# Substitutions in a minibinder against an SRPBCC family protein

The target was an SRPBCC family protein from Actinomycetes.

Target sequence: MNNIVTLTDTTLVVEPQGFDKLWSFTSRLSIPWSHVRGATHDPGMKAEPKGWRGPGLRRGSKLSGTFHADGQRQFWNISGYENTVVVELVDERFSRLVLSLDDPAQQAAAITARAGAR

Starting minibinder, 74 residues: SEEEAEAEAEEKYPENFEIIREFVRELKKEMSREELVKLLRAWLKIYRANADGEDPRFVALLPRIMFRVALEDD

Computed backbone of the complex, before any changes:
């Protein structure tokens, strides 16, 4: 398990687990729901970020930390692409979160529903 | 100088270095100093081998921050 996601009443909380806090140089992200556009389970996101990066790790299909891709600053914490959820954000230092999650389709749907309900 | 480079890196990445300090302090509670130094060296070997595209100031200062915390008498 790379990340735990918690959907509170006011925020989407993303917490890298164990040593992924060190690999990503991040302990916790807390995003107001008004800043979340939605989330998609995207196992077809097979191209790793191209371009330069901020603090993090890129080793094969393990990508953890801050990346600059597609003209955007993005937070990645994945091990492989099969369980990847992409969360689109606005008004945050990251425009996108790219995360390996358990039950990725269900969690992407839950995040999207909560973002829409606000 | 080393002090100037460290100050510049900390000004650019303050949250990241604080996370590192906190994480190393938590590890200190769970293992001996010798075990911690061995672990951080192993981690850094992997990190450095995969540091293409990282800010070289961050890469240069990261071990200094980690070992300063690991060797402190806090």
């Amino acid at each position: 398990m790379n990340n735990i996601v918690t959907l509170t009443d006011t925020t989407l909380v993303v917490e890298p687990q164990g040593f992924d806090k060190l690999w990503s140089f991040t302990s916790r992200l807390s995003i107001p729901w008004s800043h979340v556009r939605g989330a998609t389970h995207d196992p077809g996101m097979k191209a790793e970020p191209k371009g330069w990066r901020g603090p993090g790790l890129r080793r094969g299909s393990k990508l953890s930390g801050t990346f600059h891709a597609d003209g955007q600053r993005q937070f990645w914490n994945i091990s492989g692409y099969e369980n990847t959820v992409v969360v689109e954000l606005v008004d945050e230092r990251f425009s996108r979160l790219v995360l390996s999650l358990d039950d990725p389709a269900q969690q992407a749907a839950a995040i999207t529903a909560r973002a829409g309900a606000r | 100088s080393e002090e100037e480079a460290e100050a510049e890196a900390e000004e650019k990445y303050p949250e990241n270095f604080e996370i590192i300090r906190e994480f190393v302090r938590e590890l200190k509670k769970e293992m001996s100093r010798e075990e911690l130094v061995k672990l951080l060296r192993a981690w850094l070997k992997i990190y450095r081998a995969n540091a293409d595209g990282e800010d070289p100031r961050f890469v240069a200062l990261l071990p200094r921050i980690m070992f300063r915390v690991a060797l402190e008498d806090d």

The target site combined a largely hydrophobic stretch (helical F19, K21, L22 and W23, then loop residues F25, T26 and S27) with a glycine- and arginine-rich segment from R53 to R59, plus R93. The binder faced it with helices 2, 3 and 4 and nearby loops. All structures and binding outcomes were computational predictions, and none was measured. Each variant was made from, and compared with, the reference: the best design up to that point, initially the starting sequence.

## 1. W43Y

W43Y, in helix 3, gave a predicted loss. The tryptophan had packed against target L22, W23 and F25. The tyrosine variant could not be placed reliably, leaving the smaller ring's contacts unknown.

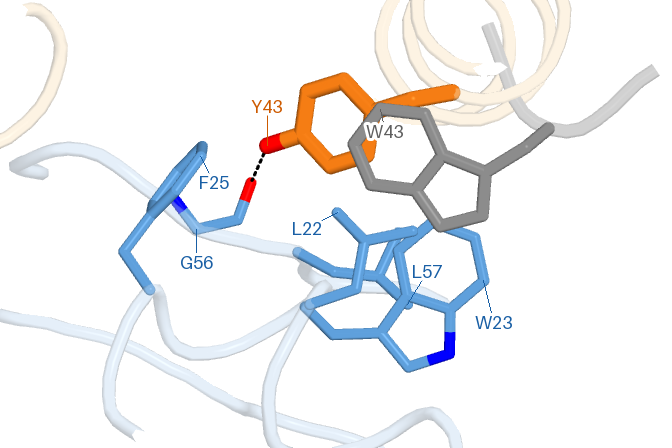
W43Y near target L22, W23 and F25, with the old side chain gray, the new one orange and target residues blue. Dashes in these pictures mark polar contacts in a single prediction; a bond that most other predictions lack is treated as absent in the text.

## 2. F23Q

F23Q, in helix 2, was expected to make a weaker binder. The phenylalanine had lain against target G18, F19, K21 and L22. A polar amide may have sacrificed packing that this reference needed, but no dependable pose showed it.

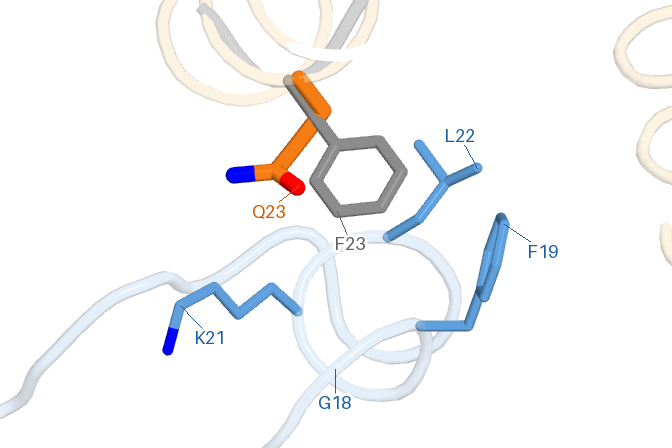
F23Q overlaid on the reference pose, beside target G18, F19, K21 and L22.

## 3. N16Q+W43F+E54S

A predicted loss followed N16Q+W43F+E54S. Besides altering W43, it replaced two hydrogen-bonding binder residues: N16, bonded to the target F25 backbone, and loop residue E54, bonded to the target G56 backbone and salt-bridged to R53. The new arrangement was uncertain, and the three effects could not be separated.

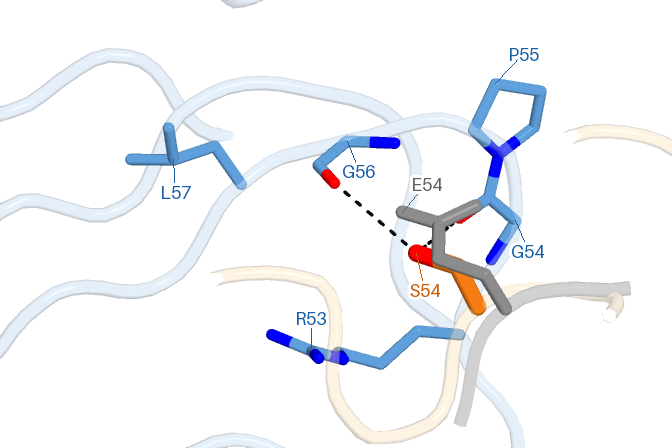
E54S beside target R53, P55 and G56.

## 4. I20Y+L39W

I20Y+L39W produced a large predicted loss. I20 in helix 2 had touched target F25, and L39 in helix 3 had touched target F19. Two bulky aromatics may have crowded these contacts, although the complex was too uncertain to tell.

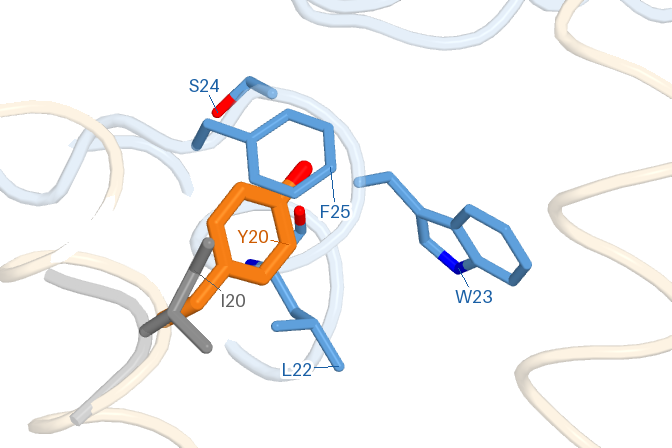
I20Y overlaid on the reference pose, near target L22, W23 and F25.

## 5. W43F

W43F alone was expected to yield a weaker binder. Phenylalanine kept an aromatic ring where tryptophan had met target L22, W23 and F25, but offered less surface and no hydrogen-bond donor. No reliable pose revealed whether either difference mattered.

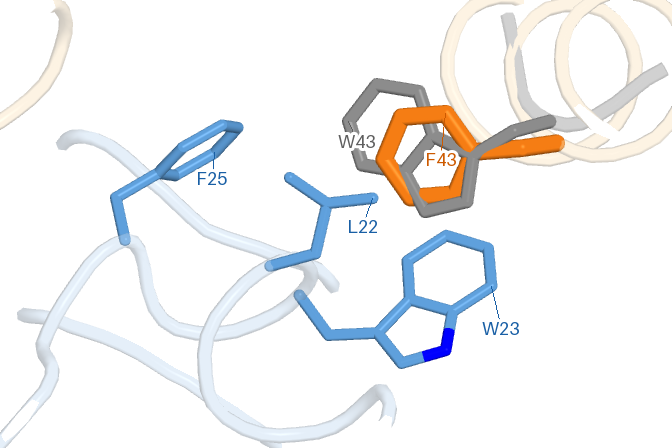
W43F beside target L22, W23 and F25.

## 6. I46Q+N50Q+F58V

I46Q+N50Q+F58V brought a predicted loss. In helix 3, I46 had contacted target W23, while N50 had met target L57 and R59 and made a backbone hydrogen bond to R53. F58 in helix 4 had covered target F25 and P55. Reduced hydrophobic packing was a plausible cause, but the variant's placement was unresolved.

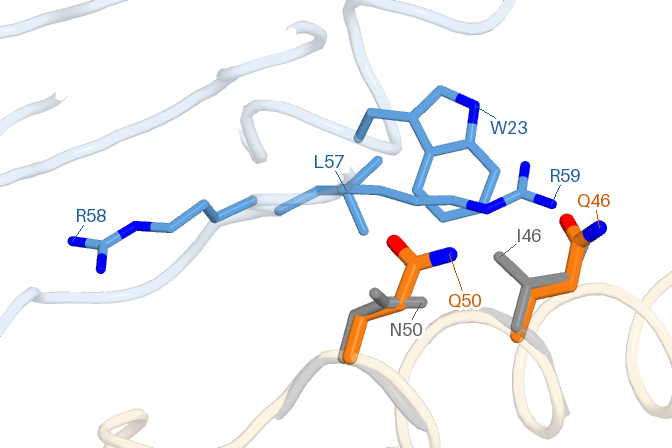
N50Q and I46Q overlaid on the reference pose, near target W23, L57 and R59.

## 7. I19V

I19V, in helix 2, gave a large predicted gain and became the reference. Valine, one carbon smaller and still β-branched, touched the same target residues as isoleucine: F25, T26 and S27. It may have fitted this loop more comfortably, though the unchanged contacts did not explain so large an effect.

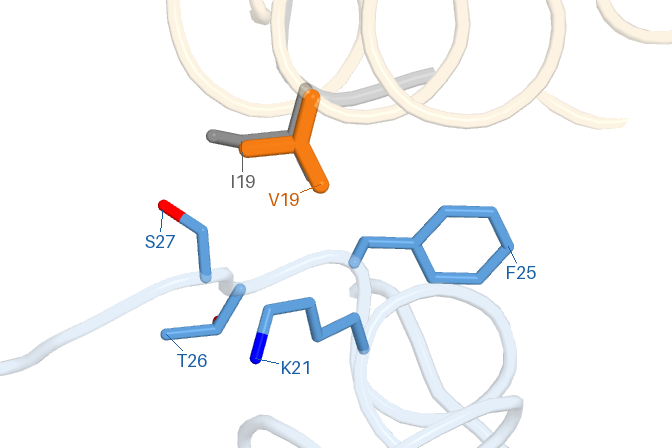
I19V beside target F25, T26 and S27.

## 8. F23Q+W43Y+E54Q

F23Q+W43Y+E54Q was expected to be a stronger binder and was carried forward. Binder Y43 gave up target F25 but kept L22 and W23, adding a hydrogen bond to the L22 backbone. Binder Q23 retained only target K21 and L22, and binder M66 lost L22. Binder Q54 lacked the salt bridge but preserved packing on target R53 and P55 and the G56 backbone bond.

F23Q and W43Y had each been unfavorable alone, so their effects apparently depended on each other, on Q54 or on V19.

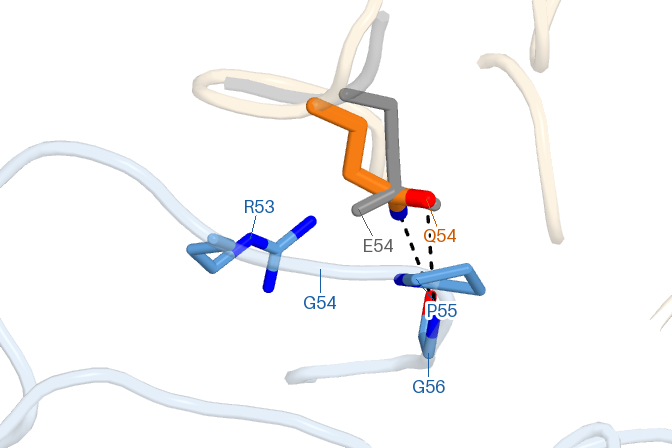
E54Q beside target R53, P55 and G56.

## 9. Y43W+Q54V

Y43W+Q54V resulted in a predicted loss. Tryptophan regained target F25 but lost the L22 backbone bond, while valine touched only target R53, giving up P55 and the G56 bond. Binder I20 also lost target L22. Binder Y47 gained packing on target W23 and G56 and its own G56 backbone bond, apparently too little to compensate.

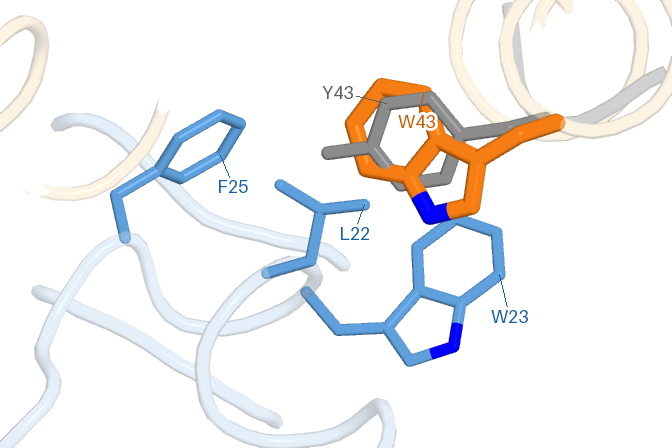
Y43W beside target L22, W23 and F25.

## 10. N16L+F58M

With N16L+F58M, a much weaker binder was expected. Both original residues had packed against target F25 and P55. Leucine could not supply asparagine's side-chain hydrogen bond, and methionine lacked phenylalanine's flat ring. Either could have mattered, and the model gave no trustworthy arrangement.

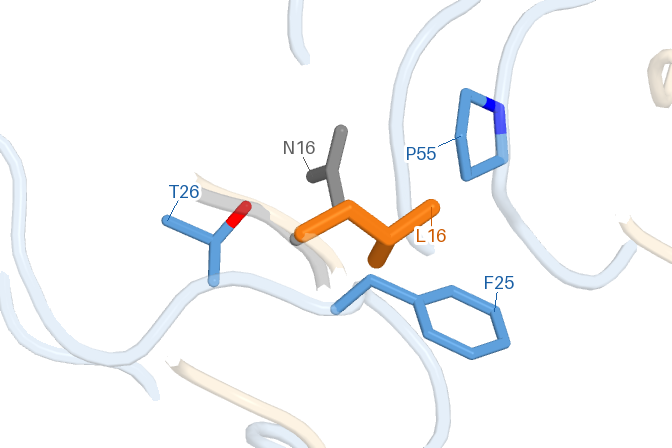
N16L overlaid on the reference pose, near target F25, T26 and P55.

## 11. Q23S+D55G

Q23S+D55G led to a large predicted loss. The shorter serine kept target L22 but no longer reached K21, and binder I46 lost target R59. Binder D55 had only grazed target R53, and glycine made no steady contact, so any harm there may have come from loosening the binder's loop.

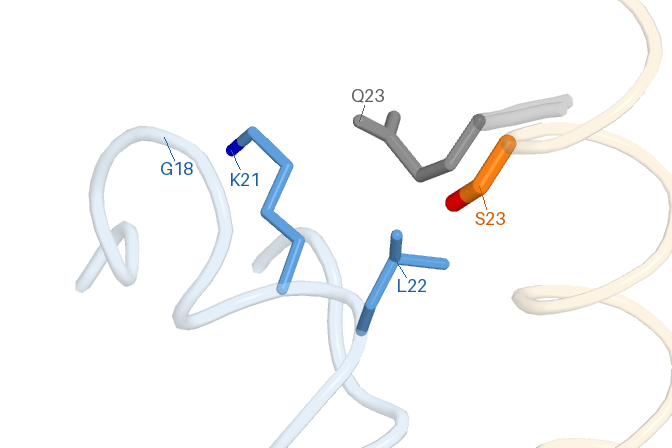
Q23S beside target G18, K21 and L22.

## 12. G53M+F58M

G53M+F58M was expected to be a far weaker binder. Binder loop residue G53 had formed a backbone-to-backbone hydrogen bond with target R53, perhaps in a conformation that suited glycine. The variant had no reliable pose, and it shared F58M with variant 10, so losing the ring against target F25 and P55 was another possible cause.

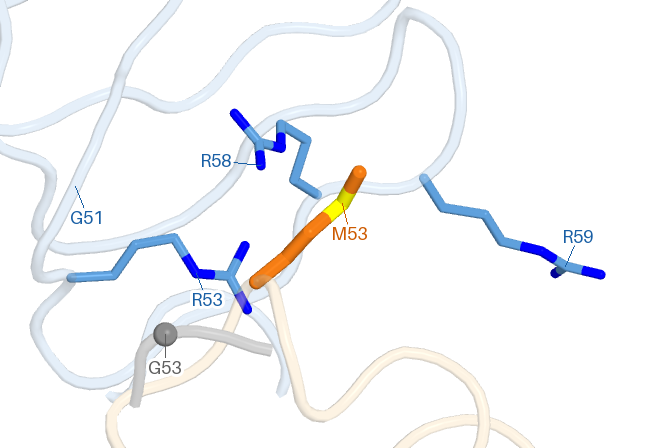
G53M overlaid on the reference pose, near target R53, R58 and R59.

## 13. V19L+I46V+Q54E

For V19L+I46V+Q54E, the predicted loss was large. Leucine added bulk where valine had met target F25, T26 and S27, I46V shortened a side chain spanning target W23 and R59, and Q54E restored a charge beside target R53. With the new contacts unresolved, no single substitution could be blamed.

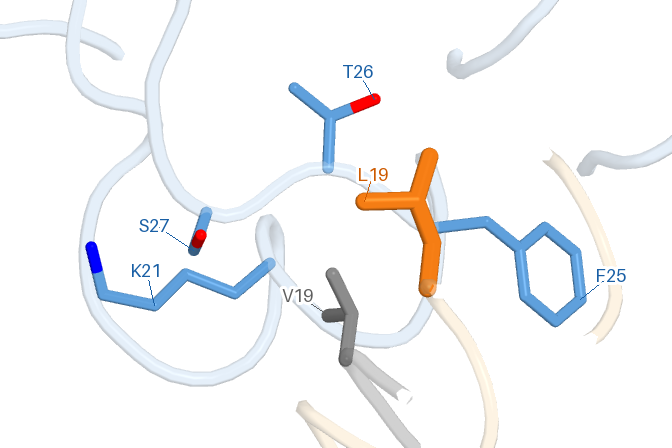
V19L beside target F25, T26 and S27.

## 14. I20V+L61A

I20V+L61A yielded a predicted gain and became the reference. Binder V20 kept target F25 but released L22, which binder M66 contacted again. Position 61 in helix 4 had no steady target contact before or after. The smaller side chains may have let the helices settle differently, but neither was tested alone.

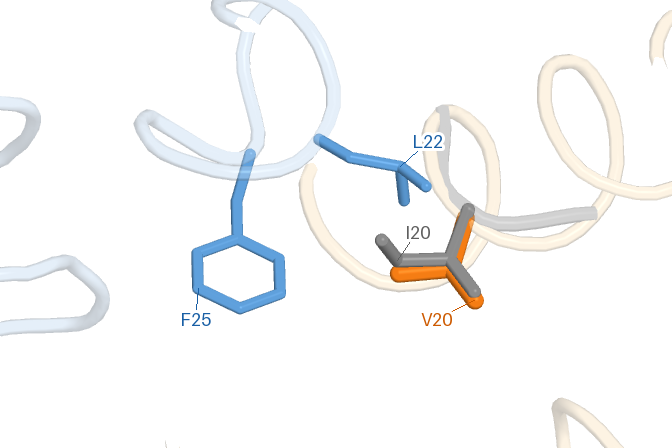
I20V beside target L22 and F25.

## 15. Y43F+Y47W+N50W

Y43F+Y47W+N50W, all in helix 3, was expected to make a weaker binder. F43 kept tyrosine's packing on target F19, L22 and W23 but lost the L22 backbone bond. W47 stayed on target F25 and added a bond to the G56 backbone. W50 packed along target L57, R58 and R59 but lost the backbone bond to R53. The lost hydrogen bonds may have outweighed the additions.

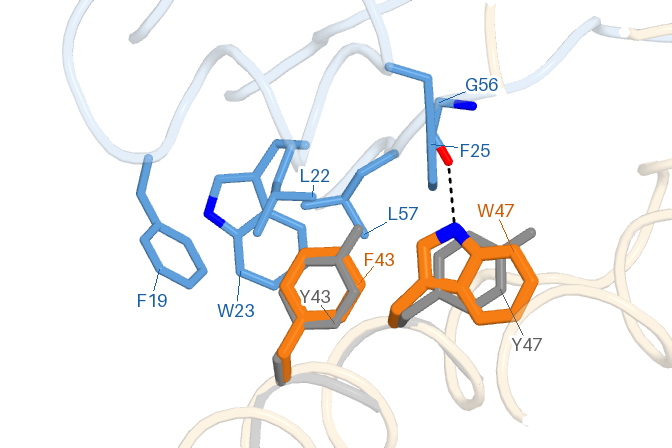
Y43F and Y47W near target F19, L22, W23, F25 and G56.

## 16. V19E+I46V

V19E+I46V caused a large predicted loss. Glutamate kept valine's contacts and added hydrogen bonds to target S27, but binder V46 no longer reached target R59, and binder Q54 lost target P55. Partly burying a charge could have been costly, as could I46V, which variant 13 also carried.

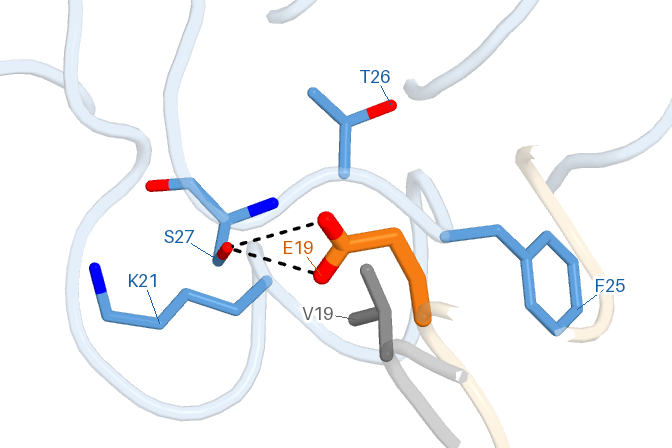
V19E beside target F25, T26 and S27.

## 17. L62F

L62F, in helix 4, gave a predicted loss. Both side chains touched target F25. Elsewhere, binder E22 gained a hydrogen bond to target S27, while binder Q54 and M66 lost target P55 and L22, respectively. The larger ring may have shifted the surrounding interface.

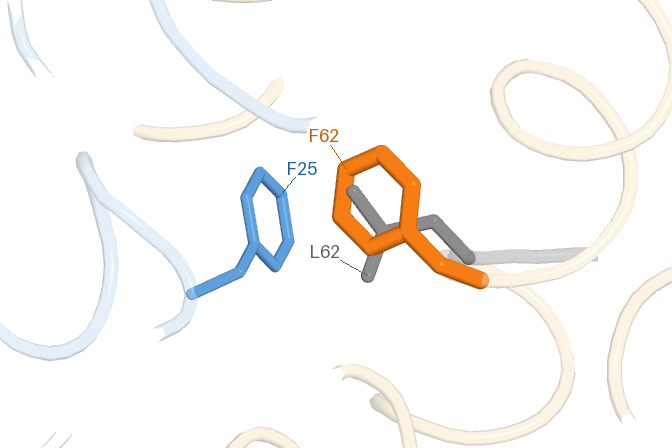
L62F beside target F25.

## Final design and interface preferences

The best design was variant 14, carrying I19V+I20V+F23Q+W43Y+E54Q+L61A. It had a confidently modelled interface and was expected to be a much stronger binder than the start.

Final sequence: SEEEAEAEAEEKYPENFEVVREQVRELKKEMSREELVKLLRAYLKIYRANADGQDPRFVAALPRIMFRVALEDD

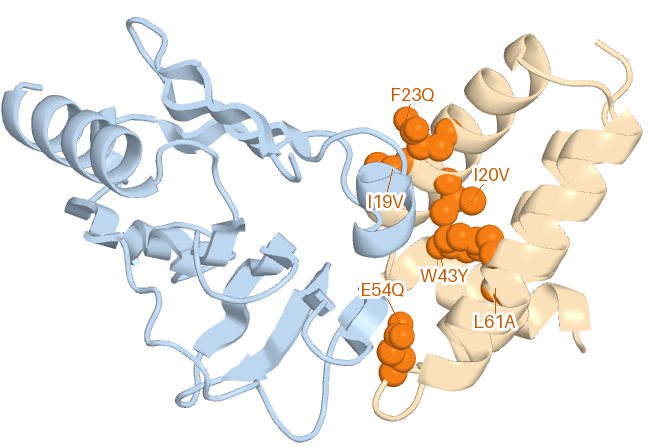
The final complex, with the target pale blue, the binder pale orange and side chains differing from the start as orange spheres.

The predictions favored a binder that surrounded target F25 with small valines at 19 and 20, alongside Y47, F58 and L62. Valine at 19 had the clearest support, as the only substitution to give a predicted gain alone. Binder L27 and L39 covered target F19, binder I46 spanned target W23 and R59, and binder Q23 reached target K21 and L22.

They also favored neutral side chains that hydrogen-bonded to the target backbone: binder N16, Y43 and Q54 to target F25, L22 and G56, respectively. Q23, Y43 and Q54 were favored as a set, with V19 present. The binder backbone at N50, D52 and G53 held target R53, while binder E15 and D52, never varied, formed salt bridges with target R93 and R58.

The predictions disfavored phenylalanine at binder position 43 or 62. From combined substitutions only, they also argued against bulk or charge at 19, large aromatics at 20 and 39, shorter side chains such as S23 and V46, replacing F58, and altering binder loop residues G53 and D55.